# Designing a minibinder for a Parcubacteria mRNA interferase

The target is an mRNA interferase from the Parcubacteria group.

Target sequence: MKKYDIVIANLNPVRGAVKSGIRPCLVVQNNRSNESLMQTVVVIPLTTVSRGTYFAMPITKSKRNGLKESCSLELAQVRAVDRSQIGKTIGNLDESFRTELRQKLVHLFDINDEF

Starting binder sequence: GKPVNVRRVQSKLYRAQMRGAKKRLKEVLNYVAKNAKKLSQEQKQALIAVLLLIFEQLPDEQLDRFLKVFIEYQKKGDFAQAQRNMIKEVDKLS

Predicted starting complex, target first:
Amino acid sequence: MKKYDIVIANLNPVRGAVKSGIRPCLVVQNNRSNESLMQTVVVIPLTTVSRGTYFAMPITKSKRNGLKESCSLELAQVRAVDRSQIGKTIGNLDESFRTELRQKLVHLFDINDEF
Amino acid sequence: GKPVNVRRVQSKLYRAQMRGAKKRLKEVLNYVAKNAKKLSQEQKQALIAVLLLIFEQLPDEQLDRFLKVFIEYQKKGDFAQAQRNMIKEVDKLS
Repeated sequence: MKKYDIVIANLNPVRGAVKSGIRPCLVVQNNRSNESLMQTVVVIPLTTVSRGTYFAMPITKSKRNGLKESCSLELAQVRAVDRSQIGKTIGNLDESFRTELRQKLVHLFDINDEF
Repeated sequence: GKPVNVRRVQSKLYRAQMRGAKKRLKEVLNYVAKNAKKLSQEQKQALIAVLLLIFEQLPDEQLDRFLKVFIEYQKKGDFAQAQRNMIKEVDKLS
């Protein structure tokens, strides 16, 4: 997998019969980390239900990103998940979103300290 | 005790690292280690994510040393020990 890949991931690795939280996620760690022996991947989930905040980026489906429907990229839910939770790559983030993503990630961390 | 405000901790870690505030970075890491039992697994994942993203700005050799700390955490599951090991690597930063 590479930075900006959109992958199917299981964000709720709850032991049991029912799997929930399987959804597309954006890989946001660099390729040095992706090529390492580290067992985690830093991802941001894509959801169909937006929180409607500045840190909820609408992503229109496209052939490049592989989404079946338009989603919200929920930056505030960034997390490091185990590689075993990562399934197939379905596409990668369209370049038109990448500048806004970088800007909003900086704002997310800098703004939270002030509140 | 008081619950940990994970988003505030994320912001303090980010600012301390990006502004070269090595002493403040260690103070926040020590706070996290002291309060590790109050963190859910999801909260730990959120803190690890921020640390990985801010340390990605370091030269490859330094990044590799921090990645080894996270690899050890994944093998042992000891979050508090991983934070202490992280502090030791922070001390080595120039």

Every structure and binding outcome here is a computational prediction, not a measurement.

## Helices 3 and 4 against the target's M38, V42 and A80

Round 1 makes two swaps in the binder, L52M and Q74E. L52, on helix 3, rests against the target's M38 and V42, while Q74, on helix 4, lies along M38 to T40 and hydrogen-bonds with Q39 and T40. Computed binding goes up, and both swaps are kept. M52 also reaches the target's T40, and E74 adds a bond to that residue's backbone. Flexible methionine may fit the surface better, though either swap could be responsible.

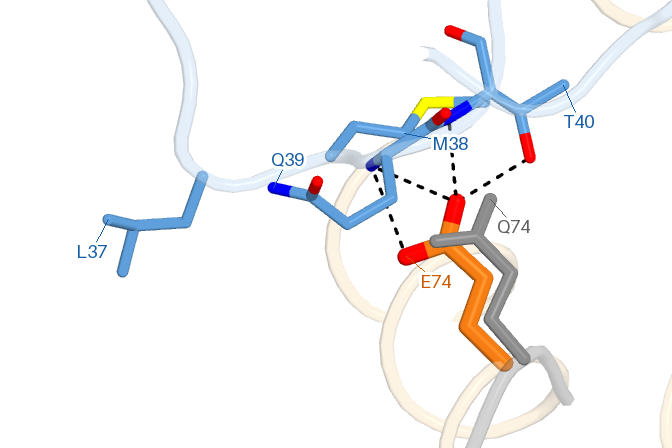
Q74E beside the target's L37 to T40, with the old side chain gray, the new one orange and target residues blue. Here and below, any dashes link polar atoms that lie close in one sampled model; a bond that most other predictions lack is treated as absent in the text.

Round 2 tries Q45V and F70L. Q45 leans on the target's A80 and shares a backbone hydrogen bond with it, and F70 touches the target's M38. The pair comes out far behind in the prediction. Both new side chains still meet those partners, but the backbone bond disappears and the binder's I48 loses A80. Valine, branched close to the backbone, may disturb this stretch of helix.

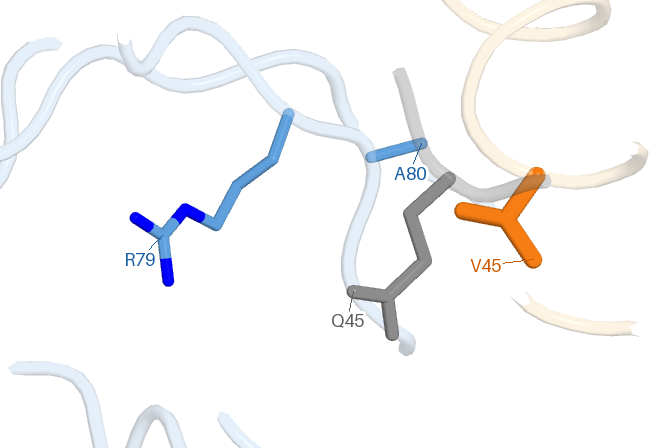
Q45V with the target's R79 and A80.

Round 3 combines Q45R, again at the A80 contact, with L53F, where leucine sits on the target's hydrophobic V28 and V42. Computed binding drops sharply. The binder shifts, with R45 moving to the target's A76 to V78 and F53 to I111. The ring may be too bulky for the leucine's place, or losing A80 may be the greater cost.

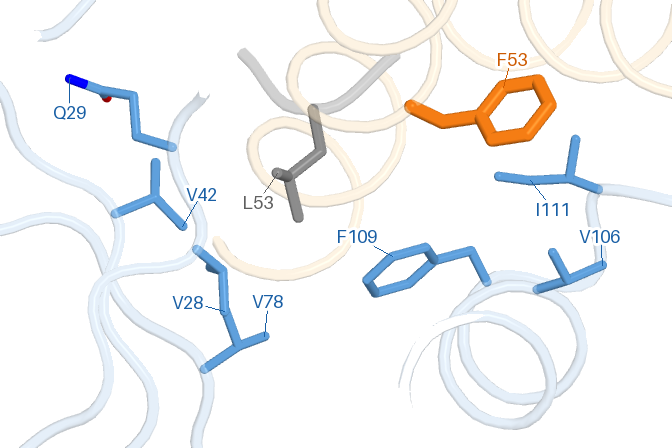
L53F among target residues including V28, V42, F109 and I111.

In round 4 the swaps are I48A and M52S. I48 covers the target's A80, and M52 spans M38, T40 and V42. The prediction puts this variant well behind. A48 has no stable partner, and S52 only grazes the target. Shrinking both side chains probably leaves greasy surface poorly covered.

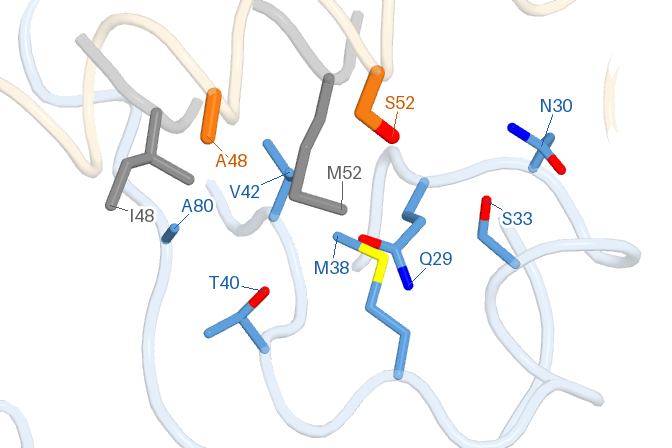
M52S and I48A, with target residues including M38, T40, V42 and A80.

Round 5 brings L63F and E74H to helix 4. L63 lies against the target's R32, and E74 hydrogen-bonds to Q39 and T40. This version comes out ahead in the prediction and becomes the best design so far. F63 only brushes the target's N30, R32 and S33, while H74 rests on Q39 without the earlier bonds. The contacts don't explain the gain.

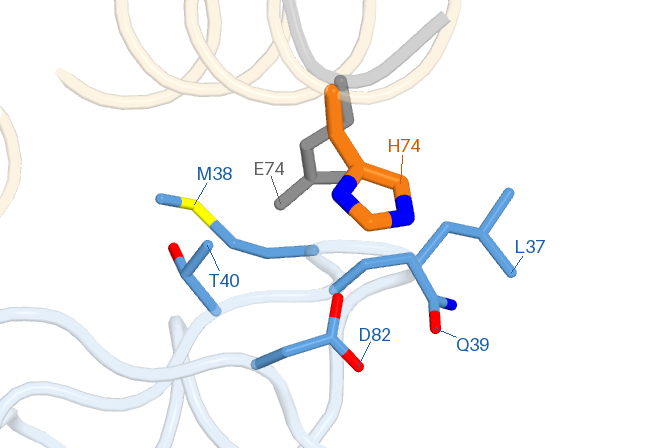
E74H near the target's L37 to T40 and D82.

Round 6 tests A46L and A49V. A46 scarcely reaches the target's V78 and R79, whereas A49 nestles against V42, V78 and R79. Computed binding goes down a long way. L46 makes little contact, and V49 adds the target's A80, but the binder's Q45 loses its hold there. Extra bulk in a snug spot may wedge the helix away.

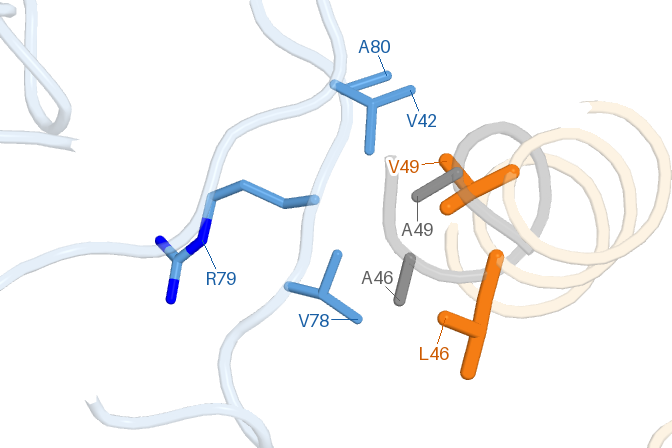
A49V and A46L facing the target's V42 and V78 to A80.

## Helix 1 and the target's C-terminal tail

Round 7 pairs R8G with F70L. On helix 1, R8 forms a salt bridge with the target's D113; over on helix 4, F70 touches M38. The result falls behind in the prediction. L70 keeps M38, but G8 has no lasting contact, and the binder moves so that its Q10, S11 and Y14 leave the target's F109. Glycine removes the charge and favors helices poorly, which could loosen this end.

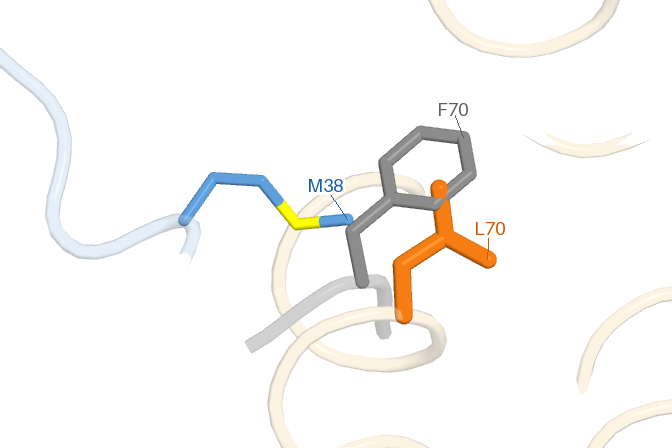
F70L next to the target's M38.

Round 8 introduces R7K and S11P. R7 rests on the target's L108, and S11 hydrogen-bonds to the backbone of F109. Computed binding falls steeply. Neither replacement holds on to the target, the binder repositions, and its Q10 and Y14 come off F109. Proline is the likelier culprit, since it lacks serine's hydroxyl and disrupts helical hydrogen bonding, but it is not tested alone.

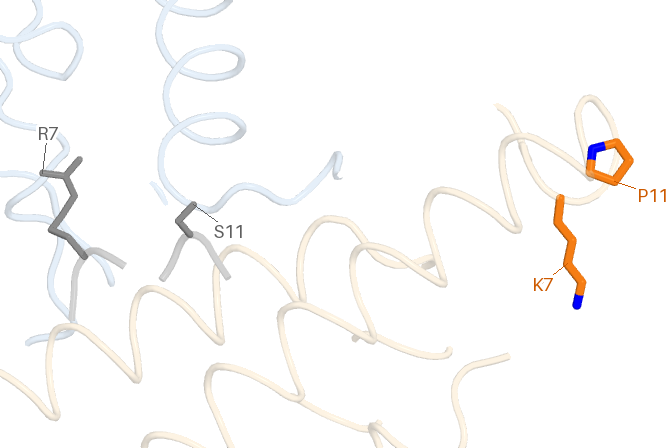
R7K and S11P, with the earlier binder overlaid on the variant's pose.

## Around the target's N30 and R32

Round 9 makes the swaps E56H and D64H. E56 lies against the target's Q29 and N30, bonding to the N30 backbone, and D64 forms a salt bridge with R32. The variant lands far behind in the prediction. H56 still bonds to N30, but H64 finds no steady partner. Removing two acids near a positively charged arginine is a plausible cost.

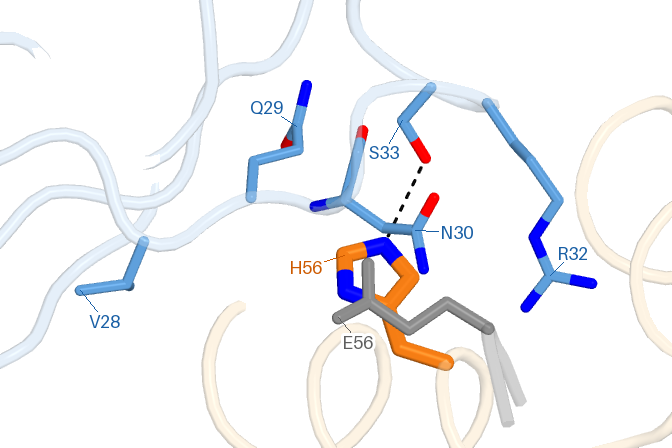
E56H with the target's V28 to N30, R32 and S33.

Round 10 replaces the same N30 and R32 partners using E56A and D64L. Again, computed binding goes down heavily. A56 bonds to the target's N30 and R32 only through its backbone, and L64 makes no stable contact. Both rounds suggest that this polar patch prefers acids, without separating the two positions.

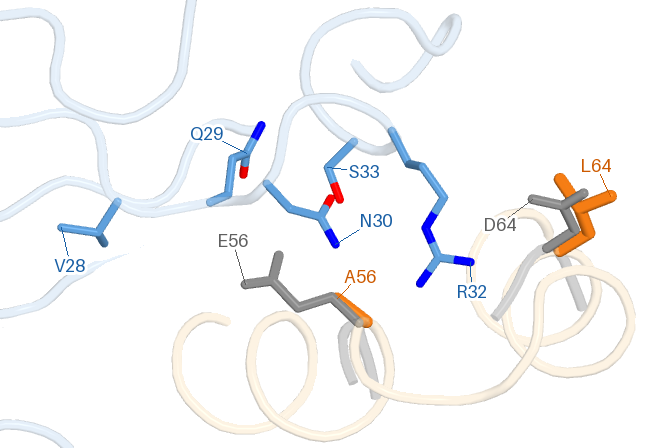
E56A and D64L near the target's Q29, N30, R32 and S33.

## Contacts with the target's Q39, R79 and D110

Round 11 tries E42R and H74N. E42, on helix 3, is in only glancing contact with the target's R79, and H74 sits on Q39. Computed binding goes up, so both swaps join the best design so far. R42 hydrogen-bonds to the target's Q77 and lies along R79 despite their like charges, while N74 bonds to the Q39 backbone. Either new bond could account for the gain.

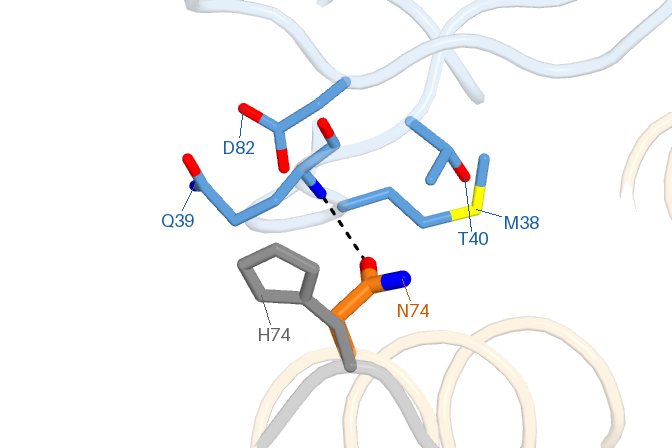
H74N beside the target's M38 to T40 and D82.

Round 12 combines R15Q and Q45M. R15 touches the target's D110 and N112, making a salt bridge and a backbone bond with D110, and Q45 holds A80. The design comes out behind in the prediction. M45 preserves the A80 contacts, and Q15 still hydrogen-bonds to D110, but the salt bridge and N112 contact are gone. That points tentatively to the lost positive charge.

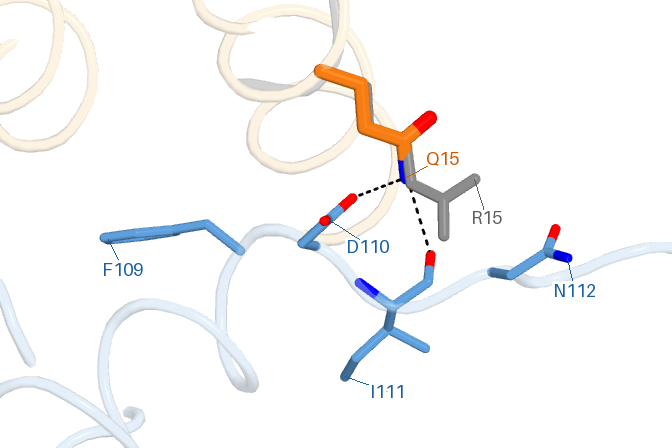
R15Q against the target's F109 to N112.

For round 13 the swaps are Y14D and A49S. Y14 lies over the target's F109 and D110, and A49 fits against V42, V78 and R79. The prediction places the variant far behind. It yields no reliable binding arrangement, so new contacts cannot be read. Putting an acid near the target's D110 and a hydroxyl against its valines could both be unfavorable.

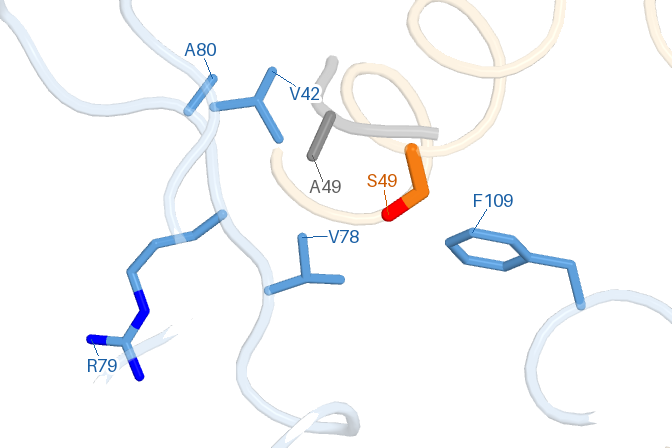
A49S by the target's V42, V78 to A80 and F109, with the variant overlaid on the earlier design's pose.

## Along the target's V28 to T40

Round 14 tests L53I and L67F. L53 touches the target's V28, V42 and F109, and L67 rests on S33. Computed binding takes a large step down. I53 retains only F109, while F67 moves to the target's S36 and M38. With phenylalanine also leaving the valines in round 3, leucine's shape may matter at 53, although both rounds include another swap.

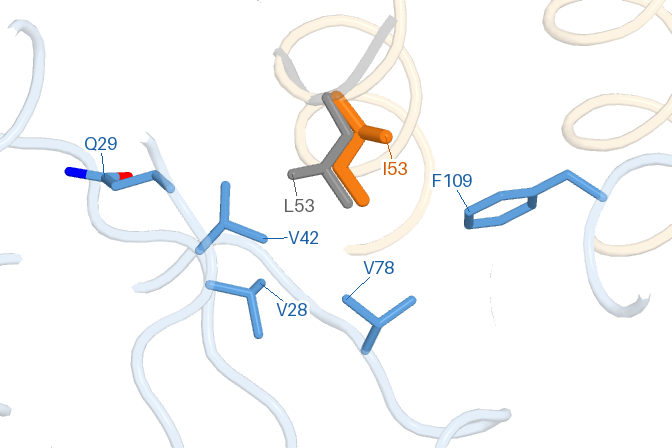
L53I among the target's V28, Q29, V42, V78 and F109.

Round 15 applies F63L and N74D. F63 now lies against the target's R32, and N74 bonds to the Q39 backbone. Computed binding goes down. L63 still touches R32 and D74 gains a bond to the target's T40, but the binder's D60 loses its salt bridge with R32. An aromatic ring at 63 may help position that arginine, which would fit round 5, though position 74 changes both times.

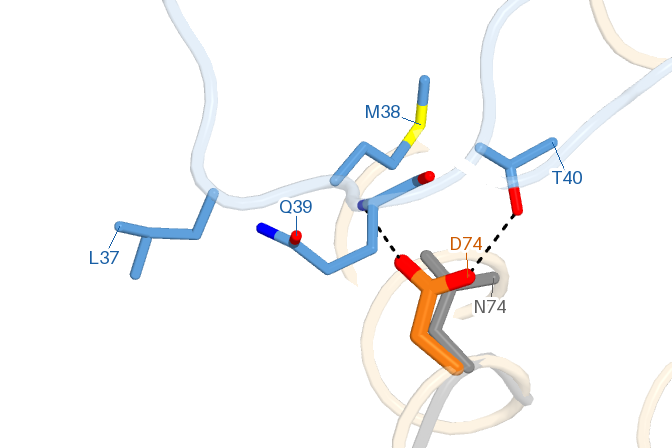
N74D alongside the target's L37 to T40.

Round 16 joins K12I with L67M. K12, on helix 1, has no consistent target partner, and L67 touches the target's S33. This pair ends up a long way behind in the prediction. I12 stays out of contact, and M67 moves to the target's S36 and M38, as F67 did. Leucine may suit this spot better, but the contacts hardly explain so large a drop.

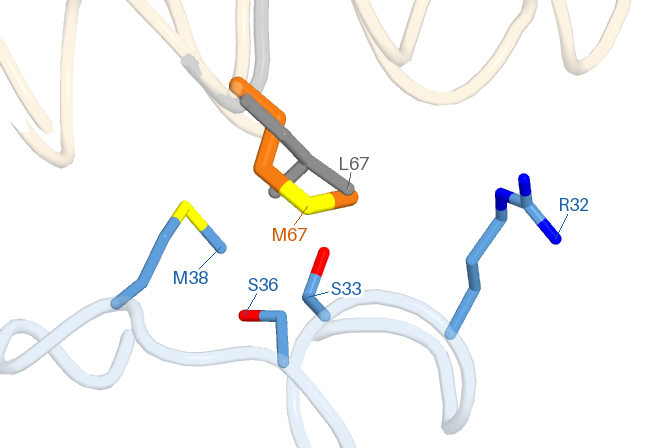
L67M near the target's R32, S33, S36 and M38.

Round 17 makes the swaps E56A and D60E. E56 bonds to the backbone of the target's N30, and D60 forms a salt bridge with R32. Computed binding declines sharply. E60 preserves the bridge, while A56 only skims N30. Every variant lacking E56 fares badly in the prediction, so its loss is the likelier cause, though it is never changed alone.

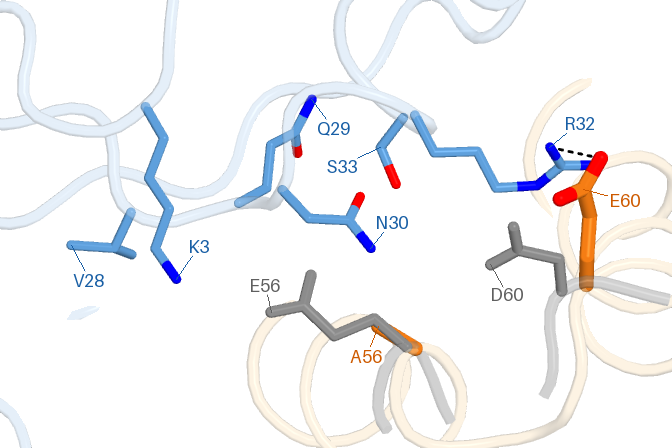
E56A and D60E with target residues including K3, N30 and R32.

## What this target wants from a binder

The best design overall comes from round 11 and carries E42R, L52M, L63F and Q74N. It comes out far ahead of the start in the prediction, with a confidently modelled interface.

Final binder sequence: GKPVNVRRVQSKLYRAQMRGAKKRLKEVLNYVAKNAKKLSQRQKQALIAVLMLIFEQLPDEQFDRFLKVFIEYNKKGDFAQAQRNMIKEVDKLS

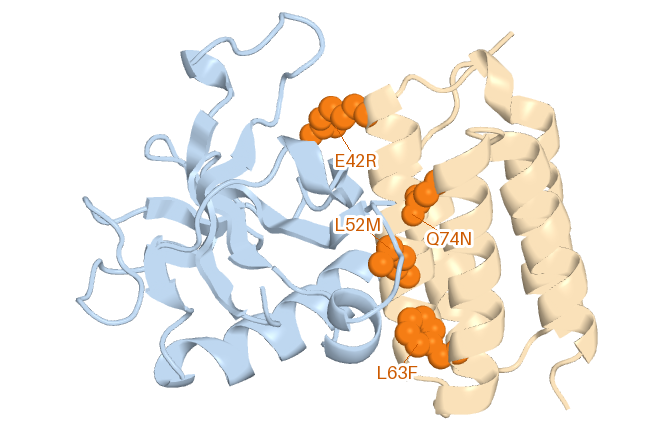
The whole final complex, with the target pale blue, the binder pale orange and side chains that differ from the start as orange spheres.

Since the swaps come in pairs, preferences at single positions are inferences. At the center, the predictions favor a closely fitted hydrophobic face on helix 3: I48 on the target's A80, a small A49 against V42 and V78, M52 on M38 and V42, and L53 on V28, V42 and F109. The binder's Q45 backbone should stay bonded to A80, with R42 reaching the target's Q77.

At the target's tail, they favor an intact helix 1, with aromatic Y14 on F109, S11 bonding to the backbone and positive R15 paired with D110. Around the target's N30 and R32, they favor the binder's acids E56, D60 and D64, with F63 and L67 alongside. The binder's F70 and I71 cover the target's M38, while position 74 accepts several polar residues and ends as asparagine bonded to Q39.

The predictions argue against glycine or proline in helix 1's binding face, shrinking the hydrophobic side chains at 48 and 52, reshaping those at 49 and 53, and removing the charges that complement the target's R32 and D110.